# Shaping a minibinder for regX3

An exposed tyrosine stands out on one helix of the target, the sensory transduction protein regX3 from Pirellulaceae. Positively charged side chains flank it, and a hydrophobic patch runs from that helix to a proline-containing loop. Every structure and outcome here is computed, and none rests on a binding measurement.

Target sequence: MSAPLILIAEDNPGLARVLSYKLRASGFQTSVANDGTAAWQQFQDCQPDAVLSDHEMPGMTGVELCEQIRRSTTHAGVPFILVTGRQLELQATGIVEQLDIQALFAKPFSPKDIVRTLQQCLPSNVTPATPLS

Starting binder, 70 residues: NPMSREERERRRALIDRYIKTLDELLDQGKVEEGERTFRERIKRAREAGEHDFERDLENILDQMLEFYDQ

Computed backbone of the complex, before any changes:
Amino acid sequence: MSAPLILIAEDNPGLARVLSYKLRASGFQTSVANDGTAAWQQFQDCQPDAVLSDHEMPGMTGVELCEQIRRSTTHAGVPFILVTGRQLELQATGIVEQLDIQALFAKPFSPKDIVRTLQQCLPSNVTPATPLS
Amino acid sequence: NPMSREERERRRALIDRYIKTLDELLDQGKVEEGERTFRERIKRAREAGEHDFERDLENILDQMLEFYDQ
């Protein structure tokens, strides 16, 4: 049985560390990328079960990361959760629906809500192992 | 001076323990105790001249308190 792997794309080191701890304490595995370019590379390398991304990252934004992922050929449908300081502005653009973003959270947010959303959006429905029969 | 791999591993383990202890105190409603104890660790990092560690711990404390207040 392997725990679901969550890719965390977050350029704030303190926030990334706390999110990684909270997710690991809740039974996930985590991989952390500190900018969008690194997140895209790690996505291709590790094929995570979900992506949790900050929007406001230097270079490649969380939306641009999601666009890259949705254009990929093998893992395009991965659940993607976006966190932003500008939730209302992003919602007004329609980008959440256009990119099939699973959830959009405003900062400041609750880690418990992130955990709950990840548990709800994983395709296995919290079944960590394949049934033998 | 760049830290050795062993020093990075030790620091990572310390940070995880400090976060776990703070999280447990905050879950028990012991906010003042959690913050005070964590700030003692920040002070020790500062007195040791480990300014990057001190800054990391300060950022972590701020994030943890922000999350608890949600």

On binder helix 1, Ile19, Lys20 and Asp23 surround that tyrosine, Tyr21, and Ile15 rests on target Arg17. Binder Asp16 and Asp23 form salt bridges with target Arg24 and Lys22, respectively. Gln63, Met64 and Phe67 of binder helix 3, with the terminal Gln70, cover the hydrophobic patch. Each round is compared with the working design, meaning the best one so far.

## Round 1

Swapping binder Ile60 to Leu is predicted to impair binding. The isoleucine, on helix 3, only grazes target Gly14, Arg17 and Val18, yet the leucine variant cannot be placed reliably. Side-chain shape may matter, but such light contacts do not explain the loss.

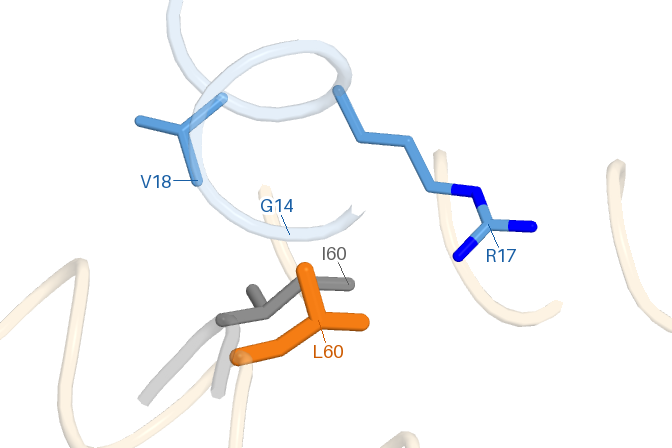
Ile60 to Leu near target Gly14, Arg17 and Val18, with the old side chain gray, the new one orange and target residues blue. In every panel, a dashed line is a polar contact in that particular model; the text follows the consensus of the predictions, so the two can differ.

## Round 2

Binder Gln63 to Asn scores level with the working design. Both amides lie against target Leu15, and binder Asn59 gains a hydrogen bond to target Asn12 and contact with Gly14. These additions bring no net benefit, so glutamine stays.

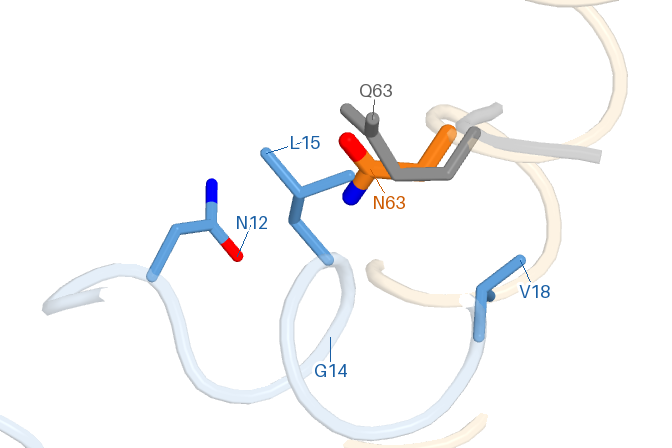
Gln63 to Asn beside target Asn12, Gly14, Leu15 and Val18.

## Round 3

Binder Asp23 to Arg is disfavored by the calculation. Aspartate touches target Tyr21 and pairs with Lys22, whereas the arginine variant has no dependable placement. A long, positive side chain probably suits this spot beside a lysine poorly.

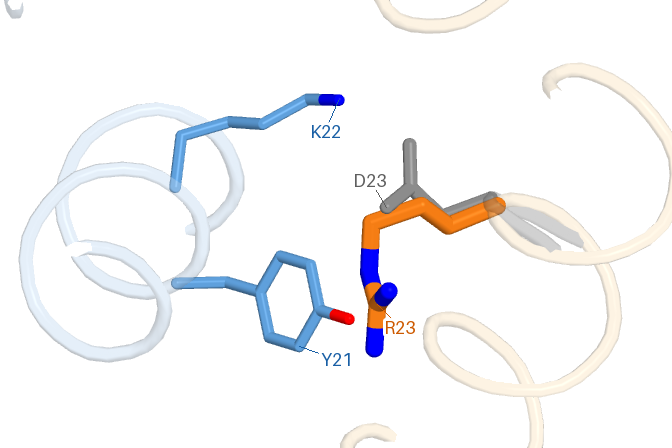
Asp23 to Arg, overlaid on the earlier pose, with target Tyr21 and Lys22.

## Round 4

Together, binder Ile19 to Gln, Lys20 to Glu and Met64 to Ala score far below the working design. The first two positions originally meet target Tyr21, and the third meets Val18. With the swaps, the binding mode becomes uncertain. Lost hydrophobic surface is a plausible cause, though no single swap can be blamed.

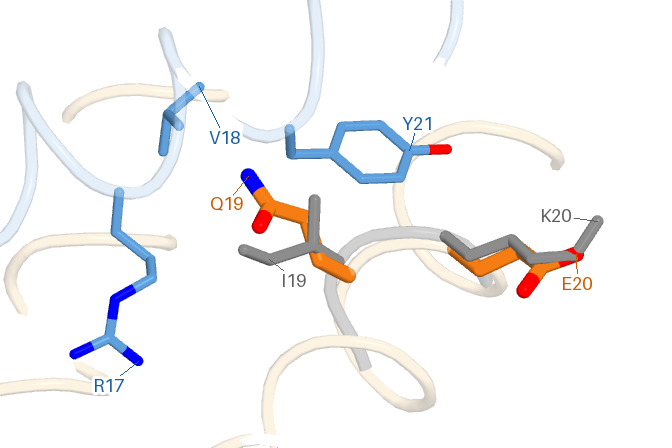
Ile19 to Gln and Lys20 to Glu, overlaid on the earlier pose, with target Arg17, Val18 and Tyr21.

## Round 5

Binder Asp23 to Asn, Gln63 to Met and Phe67 to Tyr leave predicted binding about the same. Asn23 stays on target Tyr21 and replaces the Lys22 salt bridge with a hydrogen bond. Met63 reaches target Gly14 as well as Leu15. Tyr67 keeps target Leu15 and Phe109 but trades Val18 and Pro111 for Pro108.

Elsewhere, binder Asn59 and Asp69 gain hydrogen bonds to target Asn12 and Ser110, while binder Gln70 leaves Pro108. Gains and losses may cancel, and the swaps are not kept.

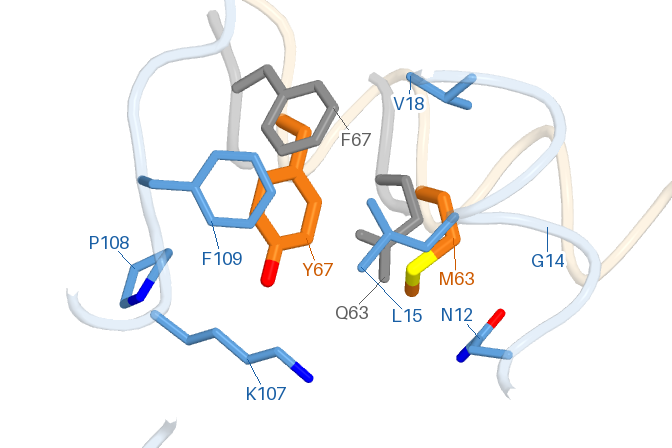
Phe67 to Tyr and Gln63 to Met among target residues including Leu15, Val18, Pro108 and Phe109.

## Round 6

Binder Asp23 to Tyr is expected to reduce affinity sharply. The salt bridge to target Lys22 is no longer possible, and no convincing complex emerges. Besides lacking the charge, the ring may be too bulky to sit beside target Tyr21.

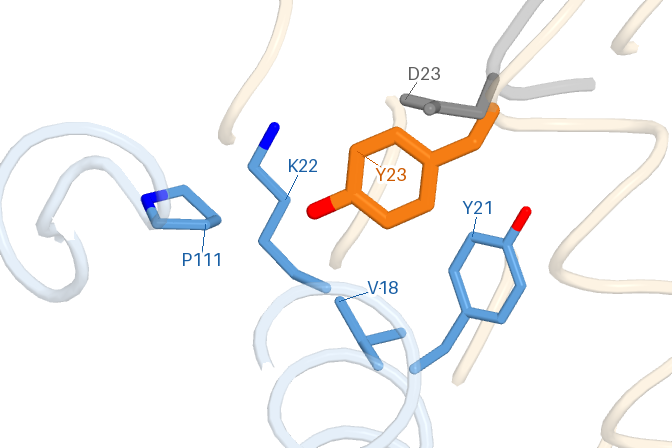
Asp23 to Tyr with target Val18, Tyr21, Lys22 and Pro111.

## Round 7

The calculation is indifferent to binder Gln70 to Val. Glutamine lies against target Pro108 and Phe109, while valine makes no lasting contact, which suggests that the chain's end contributes little. Gln70 remains.

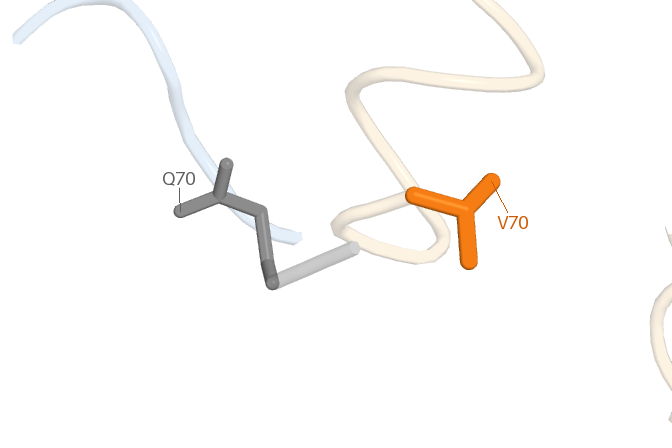
Gln70 to Val, with the old binder overlaid on the new pose and no target residue near enough to draw.

## Round 8

On its own, binder Lys20 to Glu scores on a par with the working design and is set aside. Either side chain leans on target Tyr21, so charge seems unimportant here. The loss in round 4 therefore probably involves the other swaps or their combination.

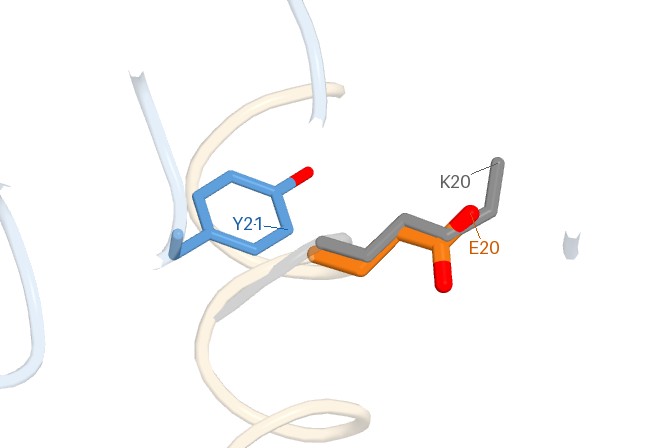
Lys20 to Glu against target Tyr21.

## Round 9

Binder Asp23 to Leu scores below the working design. Leucine branches like aspartate but offers target Lys22 no polar partner, and the binder's position becomes uncertain. Taken with arginine, tyrosine and asparagine, this suggests a need for a short side chain that accepts a hydrogen bond.

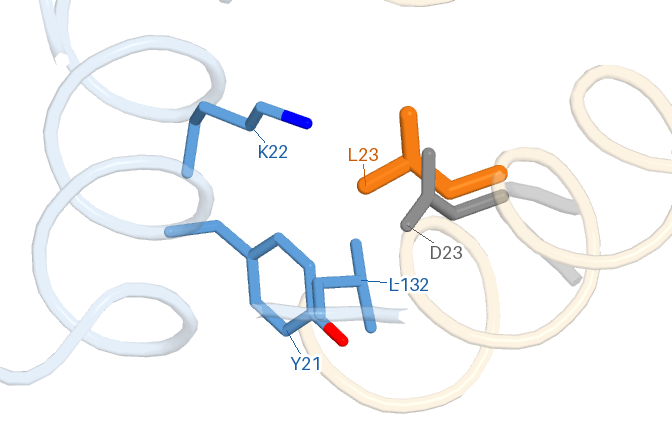
Asp23 to Leu with target Tyr21, Lys22 and Leu132.

## Round 10

Changing binder Lys20 to Gln makes little difference to expected affinity. Glutamine touches target Tyr21 as lysine and glutamate do, perhaps through the methylene groups all three share. Lysine is retained.

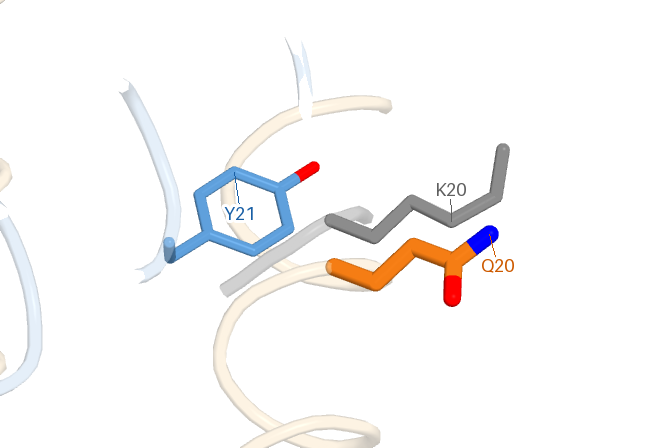
Lys20 to Gln against target Tyr21.

## Round 11

Binder Arg12 to Asp is predicted to improve binding greatly. The arginine, on helix 1, has no stable partner on the target. Aspartate forms both a salt bridge and a backbone hydrogen bond with target Arg17, so the charge reversal likely turns repulsion into attraction. Asp12 enters the working design.

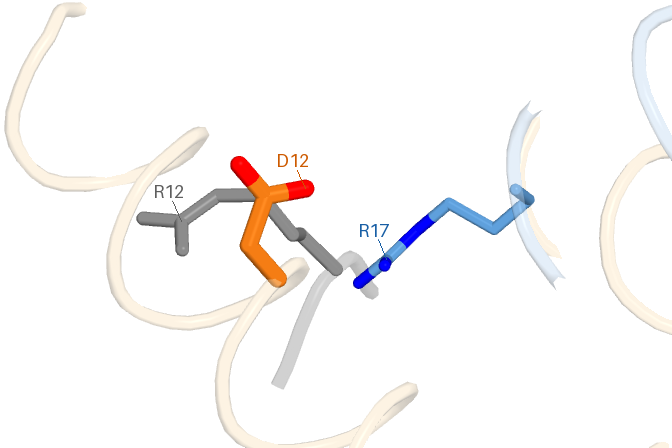
Arg12 to Asp beside target Arg17.

## Round 12

Binder Met64 to Leu is neither favored nor disfavored. Leucine takes over methionine's contact with target Val18, although binder Gln63 loses its own contact there. Either hydrophobic side chain appears adequate, and methionine stays.

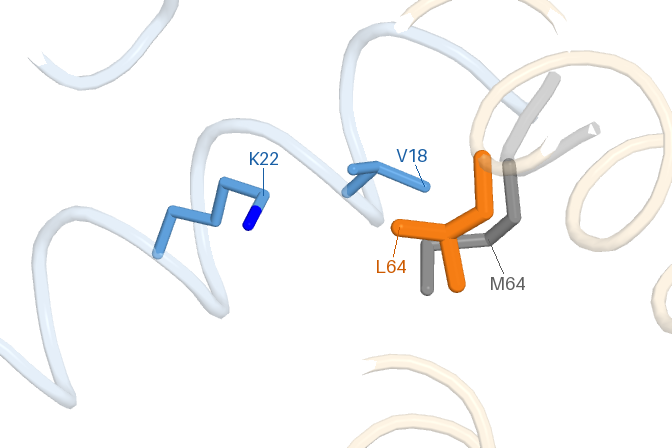
Met64 to Leu with target Val18 and Lys22.

## Round 13

Binder Ile19 to Met is expected to enhance affinity. Isoleucine rests on target Tyr21 alone, whereas methionine spans Arg17, Val18 and Tyr21. Its longer, flexible chain probably fills the space between them more fully. Met19 is carried forward.

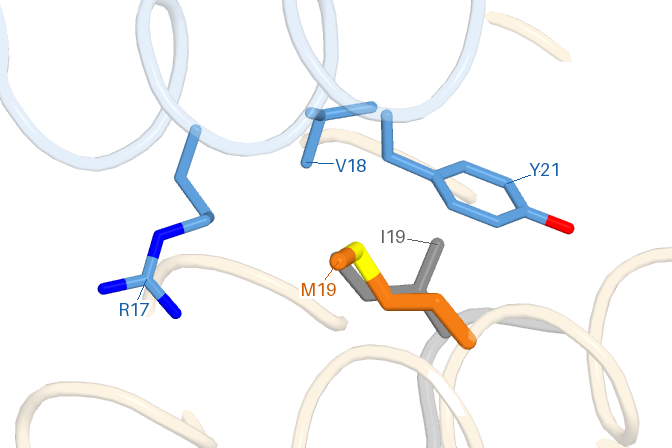
Ile19 to Met among target Arg17, Val18 and Tyr21.

## Round 14

The calculation favors binder Lys43 to Gln, Glu66 to Ile and Phe67 to Leu as a set, and all three join the working design. Position 43, on helix 2, has no regular target contact before or after, and position 66 only brushes target Pro108 in either form. Leu67 gives up target Leu15 but keeps Val18, Phe109 and Pro111. The smaller side chain may fit this patch more comfortably, but its effect cannot be separated from the others.

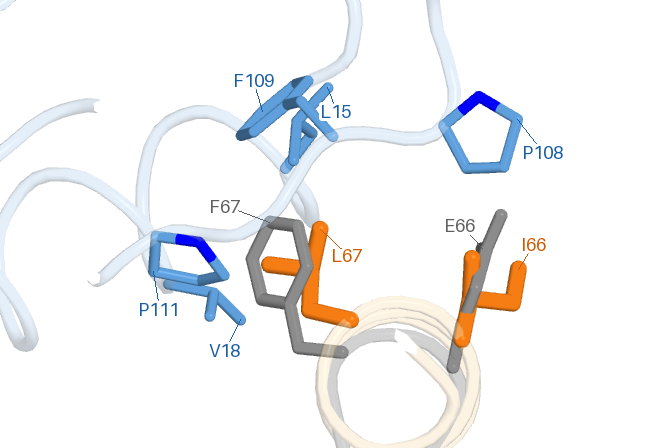
Phe67 to Leu and Glu66 to Ile with target Leu15, Val18, Pro108, Phe109 and Pro111.

## Round 15

Binder Glu47 to Asp leaves predicted binding essentially unchanged and is not adopted. This helix 2 position keeps its charge, and neither side chain engages the target.

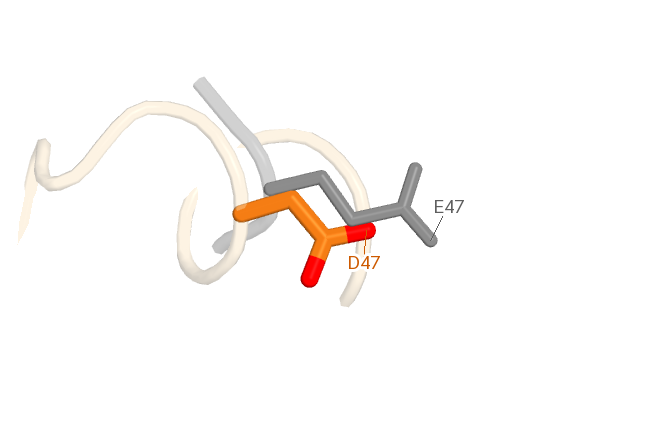
Glu47 to Asp, with no target residue close enough to show.

## Round 16

Combining binder Leu26 to Trp, Asp56 to Ala and Gln63 to Asn is predicted to impair binding. Positions 26 and 56 have no persistent target contact either way. Binder Gln63 now covers target Gly14, Leu15 and Val18, and the shorter asparagine misses Val18. New hydrogen bonds from binder Asp23 and Asn59 to target Tyr21 and Asn12 do not rescue the set. Since Asn63 is neutral in round 2, the cause could be its changed surroundings or the other swaps.

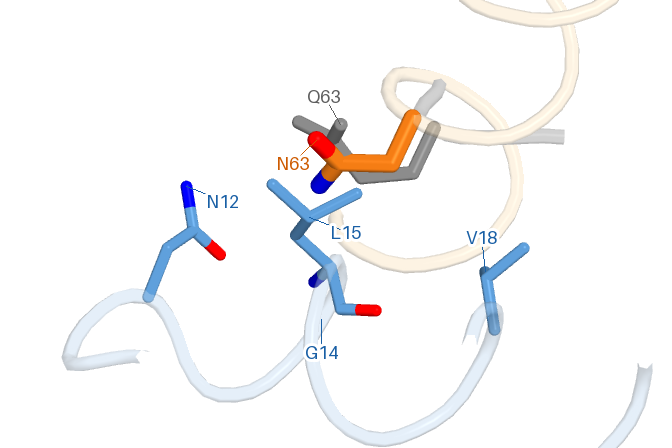
Gln63 to Asn near target Asn12, Gly14, Leu15 and Val18.

## Round 17

With Glu40 to Ala, the binder scores about the same as the working design. Neither residue holds a target contact from this helix 2 position, which fits the lack of effect. Glutamate stays.

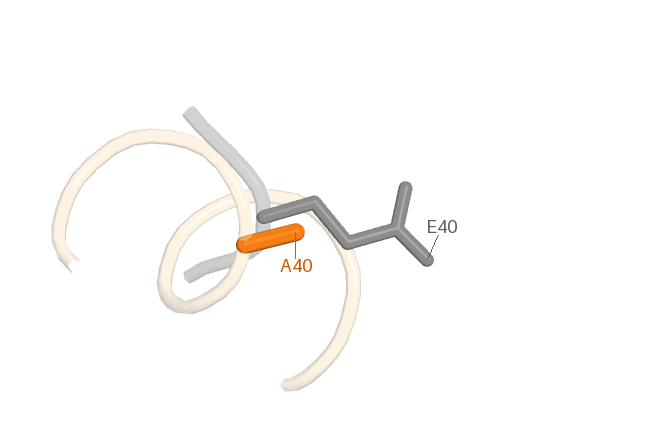
Glu40 to Ala, with no target residue within drawing range.

## Round 18

Binder Asp12 to Pro, Ile15 to Met and Asp23 to Leu are strongly disfavored by the calculation. They remove the salt bridges to target Arg17 and Lys22 and alter another side chain resting on Arg17, leaving no trustworthy placement. Proline may also distort helix 1. Leu23 is unfavorable alone in round 9, but each swap's share here is unknown.

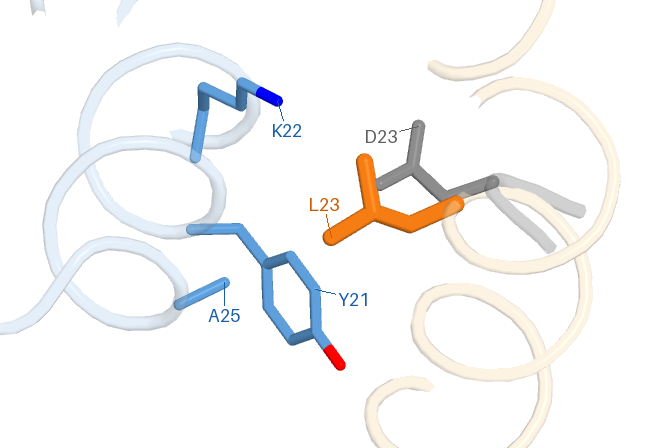
Asp23 to Leu with target Tyr21, Lys22 and Ala25.

## The resulting design

The best design overall comes from round 14 and scores far above the start, with a confidently predicted interface. It carries Arg12 to Asp, Ile19 to Met, Lys43 to Gln, Glu66 to Ile and Phe67 to Leu.

Final sequence: NPMSREERERRDALIDRYMKTLDELLDQGKVEEGERTFRERIQRAREAGEHDFERDLENILDQMLILYDQ

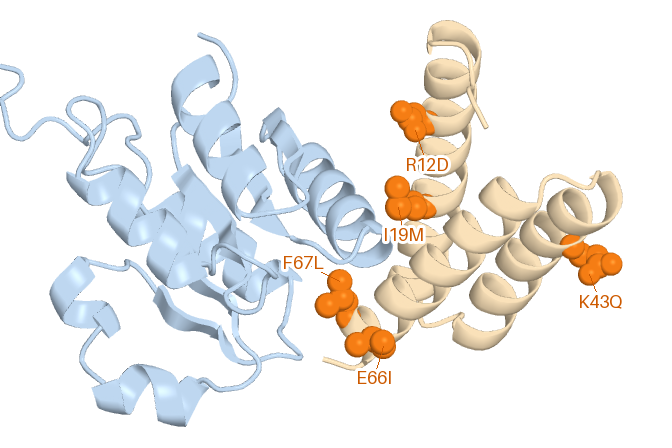
The whole final complex, with the target pale blue, the binder pale orange and side chains that differ from the start as orange spheres.

## What this target wants from a binder

The predictions favor a row of acidic residues on binder helix 1: Asp12 for target Arg17, Asp16 for target Arg17 and Arg24, and Asp23 for target Lys22. Between them, binder Ile15 lies on Arg17, and methionine is preferred to isoleucine at 19, where it reaches target Arg17, Val18 and Tyr21.

On helix 3, they favor hydrophobic cover for target Val18: isoleucine at 60, methionine or leucine at 64, and leucine at 67, which also meets target Phe109 and Pro111 but is tested only alongside Gln43 and Ile66. Binder Gln63 extends that cover to target Gly14 and Leu15. Binder positions 20, 40, 47 and 70 tolerate the swaps tried.

The calculations argue against leucine at 60, against positive, aromatic or purely hydrophobic residues at 23, and, less directly, against removing hydrophobic surface from 19 and 64 together.